The target is an IPExxxVDY family protein from Flavobacteriaceae, or possibly one domain of it: MELIDVMVFIPSFSKDKLICFKEKFLQGYISSDEFYESPKYSLPVLFETENFPEMWNYVLDKQGRSFTFYFENTNKIFCPKAAIQVNIDGSICLVLSVVDLDCAEEYESKLKNSFPDDKCVTSYSYFMPSSREDFYKSL

The starting binder is an antibody Fv, numbered sequentially along each chain: VH: DVKLVESGGGLVKPGGSLKLSCAASGFTFDDYVMSWVRQTPEKRLEWVAIIGWMGKHKYYSDSVKGRFTISRDNAKNTLYLQMSSLKSEDTAMYYCTRDLDGFNPSGVFAYWGQGTSVTVSS VL: DIQMTQSPASLSASVGETVTITCRASGNIYNNLAWYQQKQGKSPQLLVYNADNLADGVPSRFSGSGSGTQYSLKINSLQPEDFGSYYCQHSYGVPFTFGGGTKLEIK

Predicted complex (target, then binder):
Amino acid sequence: MELIDVMVFIPSFSKDKLICFKEKFLQGYISSDEFYESPKYSLPVLFETENFPEMWNYVLDKQGRSFTFYFENTNKIFCPKAAIQVNIDGSICLVLSVVDLDCAEEYESKLKNSFPDDKCVTSYSYFMPSSREDFYKSL
Amino acid sequence: DVKLVESGGGLVKPGGSLKLSCAASGFTFDDYVMSWVRQTPEKRLEWVAIIGWMGKHKYYSDSVKGRFTISRDNAKNTLYLQMSSLKSEDTAMYYCTRDLDGFNPSGVFAYWGQGTSVTVSS
Amino acid sequence: DIQMTQSPASLSASVGETVTITCRASGNIYNNLAWYQQKQGKSPQLLVYNADNLADGVPSRFSGSGSGTQYSLKINSLQPEDFGSYYCQHSYGVPFTFGGGTKLEIK
Repeated sequence: MELIDVMVFIPSFSKDKLICFKEKFLQGYISSDEFYESPKYSLPVLFETENFPEMWNYVLDKQGRSFTFYFENTNKIFCPKAAIQVNIDGSICLVLSVVDLDCAEEYESKLKNSFPDDKCVTSYSYFMPSSREDFYKSL
Repeated sequence: DVKLVESGGGLVKPGGSLKLSCAASGFTFDDYVMSWVRQTPEKRLEWVAIIGWMGKHKYYSDSVKGRFTISRDNAKNTLYLQMSSLKSEDTAMYYCTRDLDGFNPSGVFAYWGQGTSVTVSS
Repeated sequence: DIQMTQSPASLSASVGETVTITCRASGNIYNNLAWYQQKQGKSPQLLVYNADNLADGVPSRFSGSGSGTQYSLKINSLQPEDFGSYYCQHSYGVPFTFGGGTKLEIK
């Protein structure tokens, strides 16, 4: 089944928005990663752990700590996957991966209501901008 | 207090039509997935249809697909079931139900109305 | 489509007894199982969701358990208000299906 991404882009780092999204939308979701390192795909590695809460708290503690969290939940038949990306520049991508276009329109409405000052975008390409600059170029 | 009140049931001949309504109160109606579930005279429970909170996302059981249409009017806090080409096996008590979760639906029927009775007989 | 087989179809018990009702799914439902209680003349009410979570206001004498294809509802120390019908339902995907029900009667 091909999933459709509904993304909220948050241009300025916000611990409260990260917590809000995880608590409201991701109850019962399980992290897909077995090993966590930050920054991902770069040297030197500044922090690493096998423990999801440790990486989550590390990323939430301050801006400049990047990671992309992937989540799954089989109990959420319309939204089985999700992601949270925190970029080096502090920008954030919040993603719900949903089963079809009708679900995407409906989940877009909930994300807009929860994050009214931020940009919500439906994507078919699994692309999450790595920076504010990349996001604004894609508009 | 969550309250769901069904109406529009009655006696109808095979091939006939009925439109059921469900008035909702005590919660933010347009946050929730809603379903129709029916109970046959033999007391079996059967899921009939489900609709997303904007009325875009809809699924039907195979037994009613093509004959029934689920819809909602969020301005009136009302769920509907338009039933057409009714058969004797559609005879049941029809319940309006609300999903458990207002942010990310679960497919669990957390609240039920009192039901409205539909009898299809010649 | 996943079918739910519920047993027993009827059960007689006395106040104070412990009873267990079982539900088997024709395929793995990954704990996406709910239990409902229906008292005579009333609509169904949610008791348990996700196999073992009690709905708000449900007494602790009710408990759900199981995994995979096998699930159970246990009622400890039956009270007079517990008599009625019980149904399981999987929420793993459409179509949602129910077990055939268990009628719990006072002995």

All structures and effects on binding described here are computational predictions, not measurements.

## Round 1: VH Pro105

Mutating VH Pro105 to Arg brings a large predicted loss of affinity. The proline, in CDR-H3, rests against target Phe78, whereas the variant cannot be placed reliably on the target. A long, charged side chain probably suits this aromatic surface poorly, and the loop may also miss proline's rigidity. The starting design remains the reference.

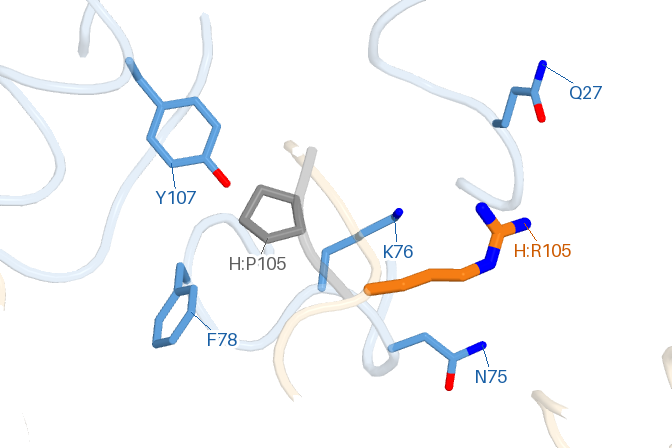
VH Pro105 to Arg, overlaid on the earlier pose near target Phe78 and Tyr107, with the old side chain gray, the new one orange and target residues blue. The close-ups each come from a single predicted structure, whose polar contacts are dashed; some don't hold up in repeat predictions, and the text doesn't count them.

## Round 2: VH Tyr59

After VH Tyr59 to Trp, the modelled interface is plausibly less stable. The larger ring keeps tyrosine's contact with target Phe78 and reaches Ile77. Elsewhere in CDR-H2, however, VH Trp53 and Met54 lose interactions with target Glu106, and VH His57 leaves target Cys103. The added bulk may displace the loop, and the mutation is dropped.

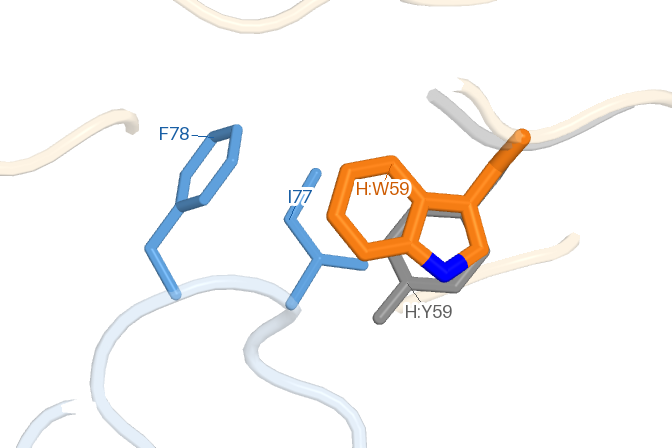
VH Tyr59 to Trp beside target Ile77 and Phe78, with the old binder overlaid on the new pose.

## Round 3: VH Phe103 and VL Gly93

With VH Phe103 to Tyr and VL Gly93 to Asp, predicted binding improves. Tyrosine preserves the aromatic packing against target Lys24 and Phe25. In CDR-L3, where glycine only grazes target Ile77, aspartate lies against target Lys76, whose positive charge may complement it. VH Val33 also gains contact with target Phe78 as VH Tyr59 loses it. Neither mutation can be credited separately, and both enter the reference.

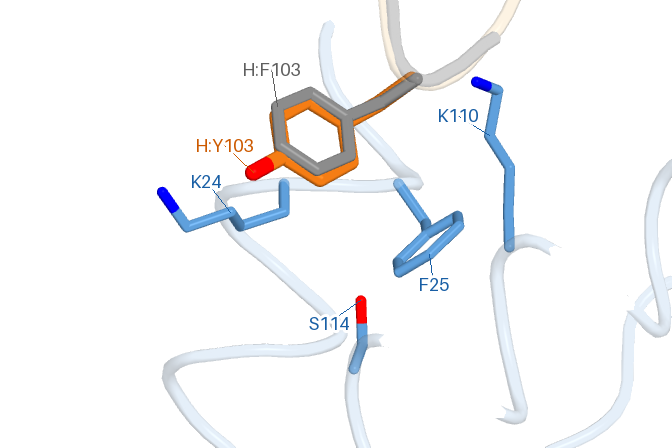
VH Phe103 to Tyr with target Lys24, Phe25, Lys110 and Ser114.

## Round 4: VL Tyr30 and Asn32

The combination of VL Tyr30 to Ile and VL Asn32 to Arg is predicted to be strongly unfavorable for binding. In the reference, both CDR-L1 residues hydrogen-bond to target Thr74, Tyr30 through its backbone while also packing there. The variant has no dependable pose. Arginine may be too long for this close polar contact, although losing the ring could matter too. Neither mutation is kept.

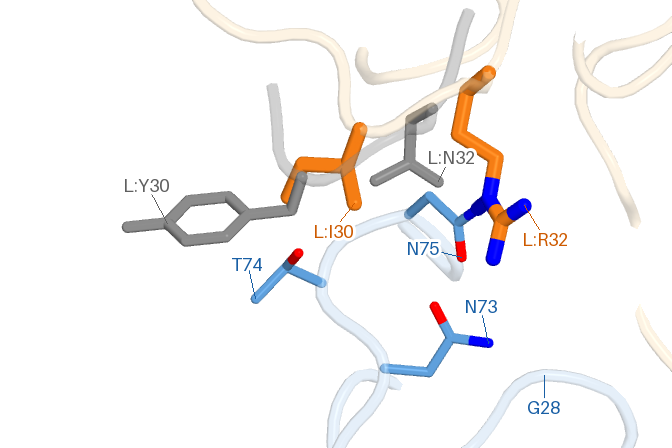
VL Tyr30 to Ile and Asn32 to Arg near target Asn73, Thr74 and Asn75.

## Round 5: VH Met54

With VH Met54 to Thr in place, the binder is predicted to fall far short of the reference. Methionine lies along target Glu105 and Glu106 and hydrogen-bonds to Glu106 through its backbone. Threonine makes no consistent contact, and its neighbors VH Trp53 and Gly55 each lose a hydrogen bond to target Glu106. A small, polar side chain may cover too little of this helix to seat CDR-H2. Methionine stays.

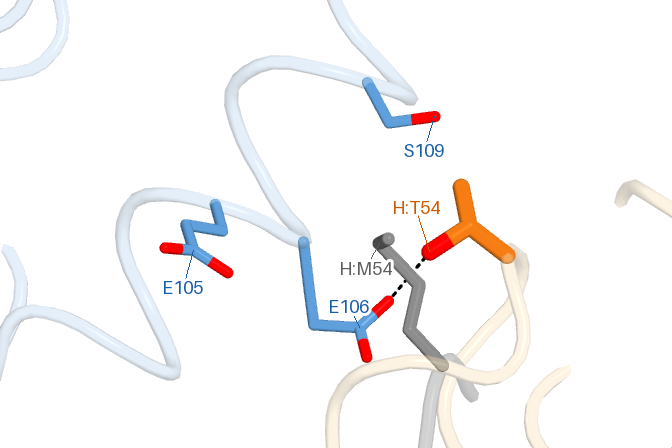
VH Met54 to Thr beside target Glu105, Glu106 and Ser109.

## Round 6: VH Asn104

The sequence containing VH Asn104 to Met is expected to bind much more loosely. Asparagine hydrogen-bonds to the target's Phe25 backbone, Tyr29 and Tyr107, and also packs against Tyr107. With methionine, no convincing complex emerges. It cannot reproduce those bonds, but the more specific problem may be fitting a longer side chain among these rings. The reference is unchanged.

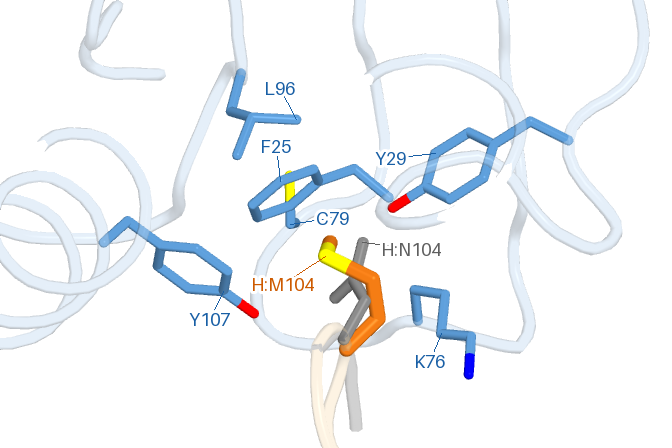
VH Asn104 to Met among target Phe25, Tyr29, Lys76 and Tyr107.

## Round 7: VH Met54

For VH Met54 to Pro, the predicted outcome is a large loss of affinity. Methionine's packing and backbone bond at target Glu106 give way to an uncertain pose. Proline lacks an amide hydrogen and restricts the backbone, either of which could disrupt a loop that binds extensively through its main chain. The mutation is discarded.

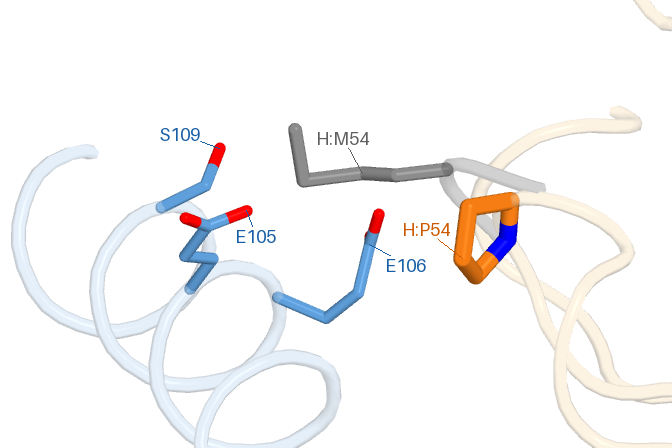
VH Met54 to Pro beside target Glu105, Glu106 and Ser109.

## Round 8: VH Gly52 and VL Asn32

The modelled interface after VH Gly52 to Lys and VL Asn32 to Gly is plausibly much less stable. Lysine packs against target Phe78 and Glu106, where glycine only brushes Glu106. VL Gly32 replaces asparagine's bond to target Thr74 with a backbone bond to Asn75. Surrounding contacts shift: VH Tyr59 takes over from Val33 at target Phe78, and VH Lys56 loses packing on target Asp102 and Glu106. Crowding in CDR-H2 or the missing asparagine could be responsible, and both mutations are set aside.

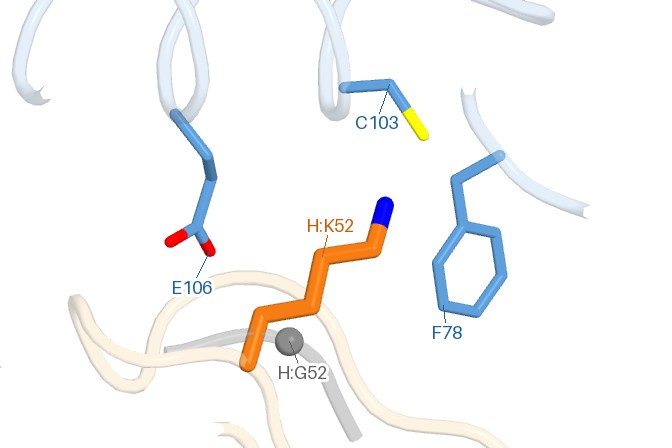
VH Gly52 to Lys with target Phe78, Cys103 and Glu106.

## Round 9: VH Met54 and Asn104

With VH Met54 to Ile and VH Asn104 to Val, binding is predicted to strengthen. Isoleucine retains methionine's contacts and adds target Ser109, consistent with a need for substantial nonpolar bulk here. Valine gives up asparagine's hydrogen bonds and instead packs against target Phe25 and Gln27, while VH Asp101 gains a hydrogen bond to Gln27. The asparagine's bonds are thus dispensable in this setting, suggesting that methionine's difficulty in round 6 is one of shape. The pair is carried forward, its separate contributions unresolved.

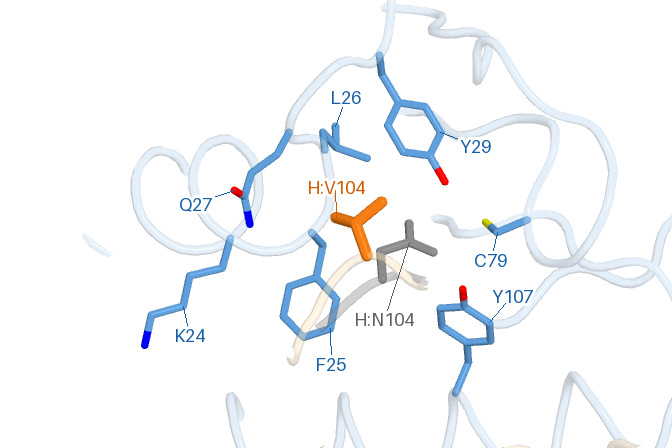
VH Asn104 to Val with target Phe25, Gln27, Tyr29 and Tyr107.

## Round 10: VH Val104 and VL Phe96

Together, VH Val104 to Pro and VL Phe96 to Ile are roughly neutral for predicted binding. Proline reduces valine's packing to a glancing contact with target Gln27, while isoleucine, like phenylalanine, meets target Ile77. VH Tyr103 gains interactions with target Phe25 and Tyr107, but hydrogen bonds are lost from VH Asp101 to target Gln27 and from VH Asp31 and Gly102 to target Lys110. These changes may offset one another, and the reference stands.

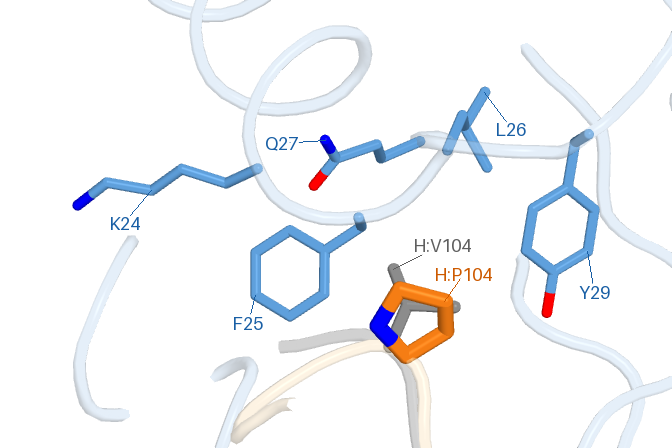
VH Val104 to Pro near target Phe25, Leu26 and Gln27.

## Round 11: VH Gly102 and Pro105

Carrying VH Gly102 to Ser and VH Pro105 to Ala, the binder appears in the prediction to underperform the reference by a wide margin. Glycine's backbone bonds to target Lys110 and proline packs on target Phe78, but the variant's placement is unreliable. CDR-H3 may depend on glycine's freedom and proline's constraint for its shape. This agrees with round 1, although either mutation could be the cause, and neither is retained.

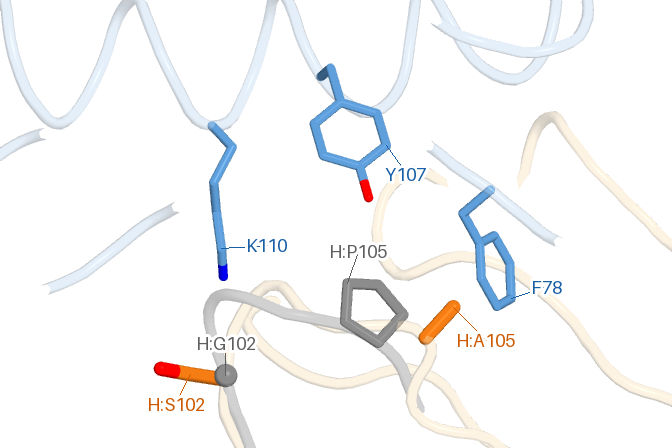
VH Gly102 to Ser and Pro105 to Ala, overlaid on the earlier pose beside target Phe78, Tyr107 and Lys110.

## Round 12: VH Gly52 and VL Tyr92

The sequence with VH Gly52 to Ser and VL Tyr92 to Arg is modelled as binding far more weakly. In the reference, the glycine just touches target Glu106, while the tyrosine lies across target Thr74, Asn75 and Lys76 and pairs its backbone with that of Lys76. The variant yields no trustworthy pose. Arginine could be repelled by that lysine, or VH position 52 may lack room for a side chain. Both mutations are dropped.

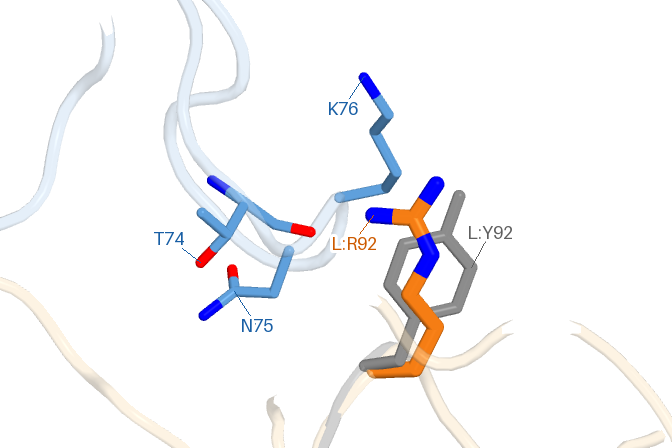
VL Tyr92 to Arg, overlaid on the earlier pose beside target Thr74, Asn75 and Lys76.

## Round 13: VH Trp53

For VH Trp53 to Tyr, the prediction is a steep loss of affinity. Tryptophan spans target Glu106, Tyr107 and Lys110 and bonds to Glu106 through its backbone, whereas the tyrosine variant finds no well-defined position. A single ring is probably too small to cover this helix face, so tryptophan stays.

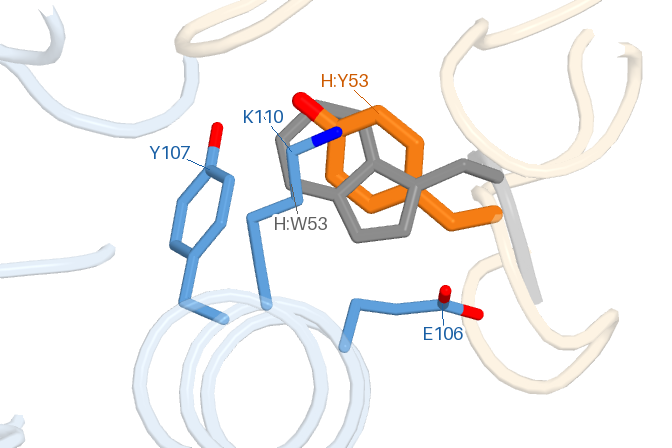
VH Trp53 to Tyr against target Glu106, Tyr107 and Lys110.

## Round 14: VH His57

After VH His57 to Thr, the modelled interface is plausibly more stable. Threonine keeps histidine's packing against target Phe78 and Glu106 and its backbone bond to Glu106. It gives up packing on target Asp102 and Cys103 but hydrogen-bonds to the Cys103 backbone. A compact hydroxyl-bearing side chain seems to suit this site better than a ring, and the variant becomes the reference.

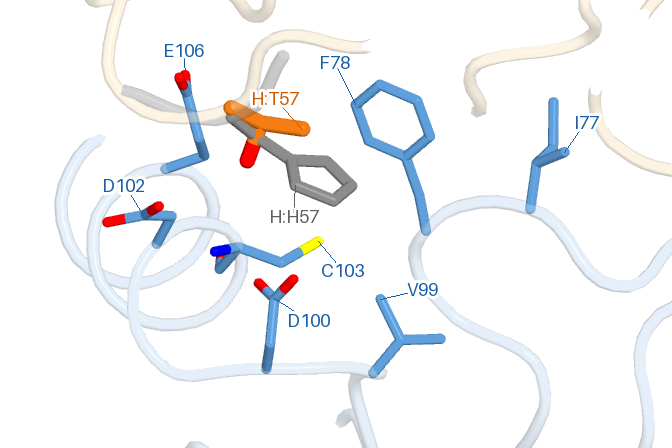
VH His57 to Thr with target Phe78, Asp102, Cys103 and Glu106.

## What the target asks of a binder

The best design combines VH Met54 to Ile, His57 to Thr, Phe103 to Tyr and Asn104 to Val with VL Gly93 to Asp. It has a confidently modelled interface and is predicted to bind far better than the starting design.

Its sequence is: VH: DVKLVESGGGLVKPGGSLKLSCAASGFTFDDYVMSWVRQTPEKRLEWVAIIGWIGKTKYYSDSVKGRFTISRDNAKNTLYLQMSSLKSEDTAMYYCTRDLDGYVPSGVFAYWGQGTSVTVSS VL: DIQMTQSPASLSASVGETVTITCRASGNIYNNLAWYQQKQGKSPQLLVYNADNLADGVPSRFSGSGSGTQYSLKINSLQPEDFGSYYCQHSYDVPFTFGGGTKLEIK

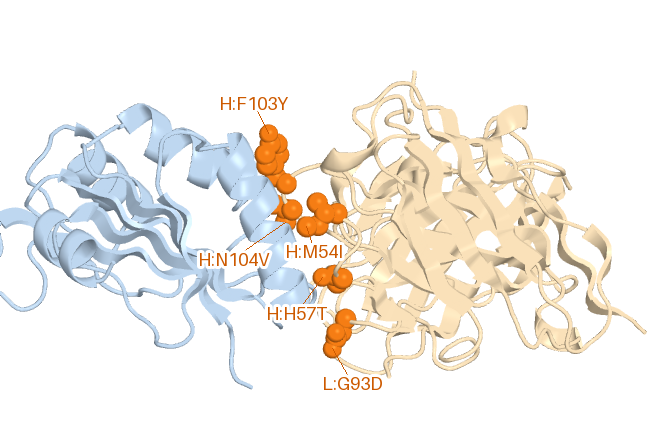
The final complex, with the target pale blue, the binder pale orange and side chains that differ from the start as orange spheres.

Along the target helix bearing Glu106 and Lys110, the predictions favor preserving the CDR-H2 backbone hydrogen bonds, with a broad tryptophan at VH 53, a sizeable nonpolar residue at VH 54 and a small hydroxyl-bearing residue at VH 57. VH Lys56 and Asp31 supply salt bridges to target Glu105 and Lys110, though neither is varied here.

Around target Phe25 and Phe78, the favored CDR-H3 has glycine at VH 102, an aromatic ring at 103, a compact residue at 104 and proline at 105. The target loop from Thr74 to Ile77 is met by polar VL Asn32, aromatic Tyr92, acidic Asp93 and hydrophobic Phe96, although the evidence for these comes only from paired mutations.

The predictions argue most directly against tyrosine at VH 53, threonine or proline at VH 54, tryptophan at VH 59, methionine at VH 104 and arginine at VH 105. Less certainly, they discourage adding a side chain at VH 52 or placing arginine against the target's Thr74 to Lys76 segment.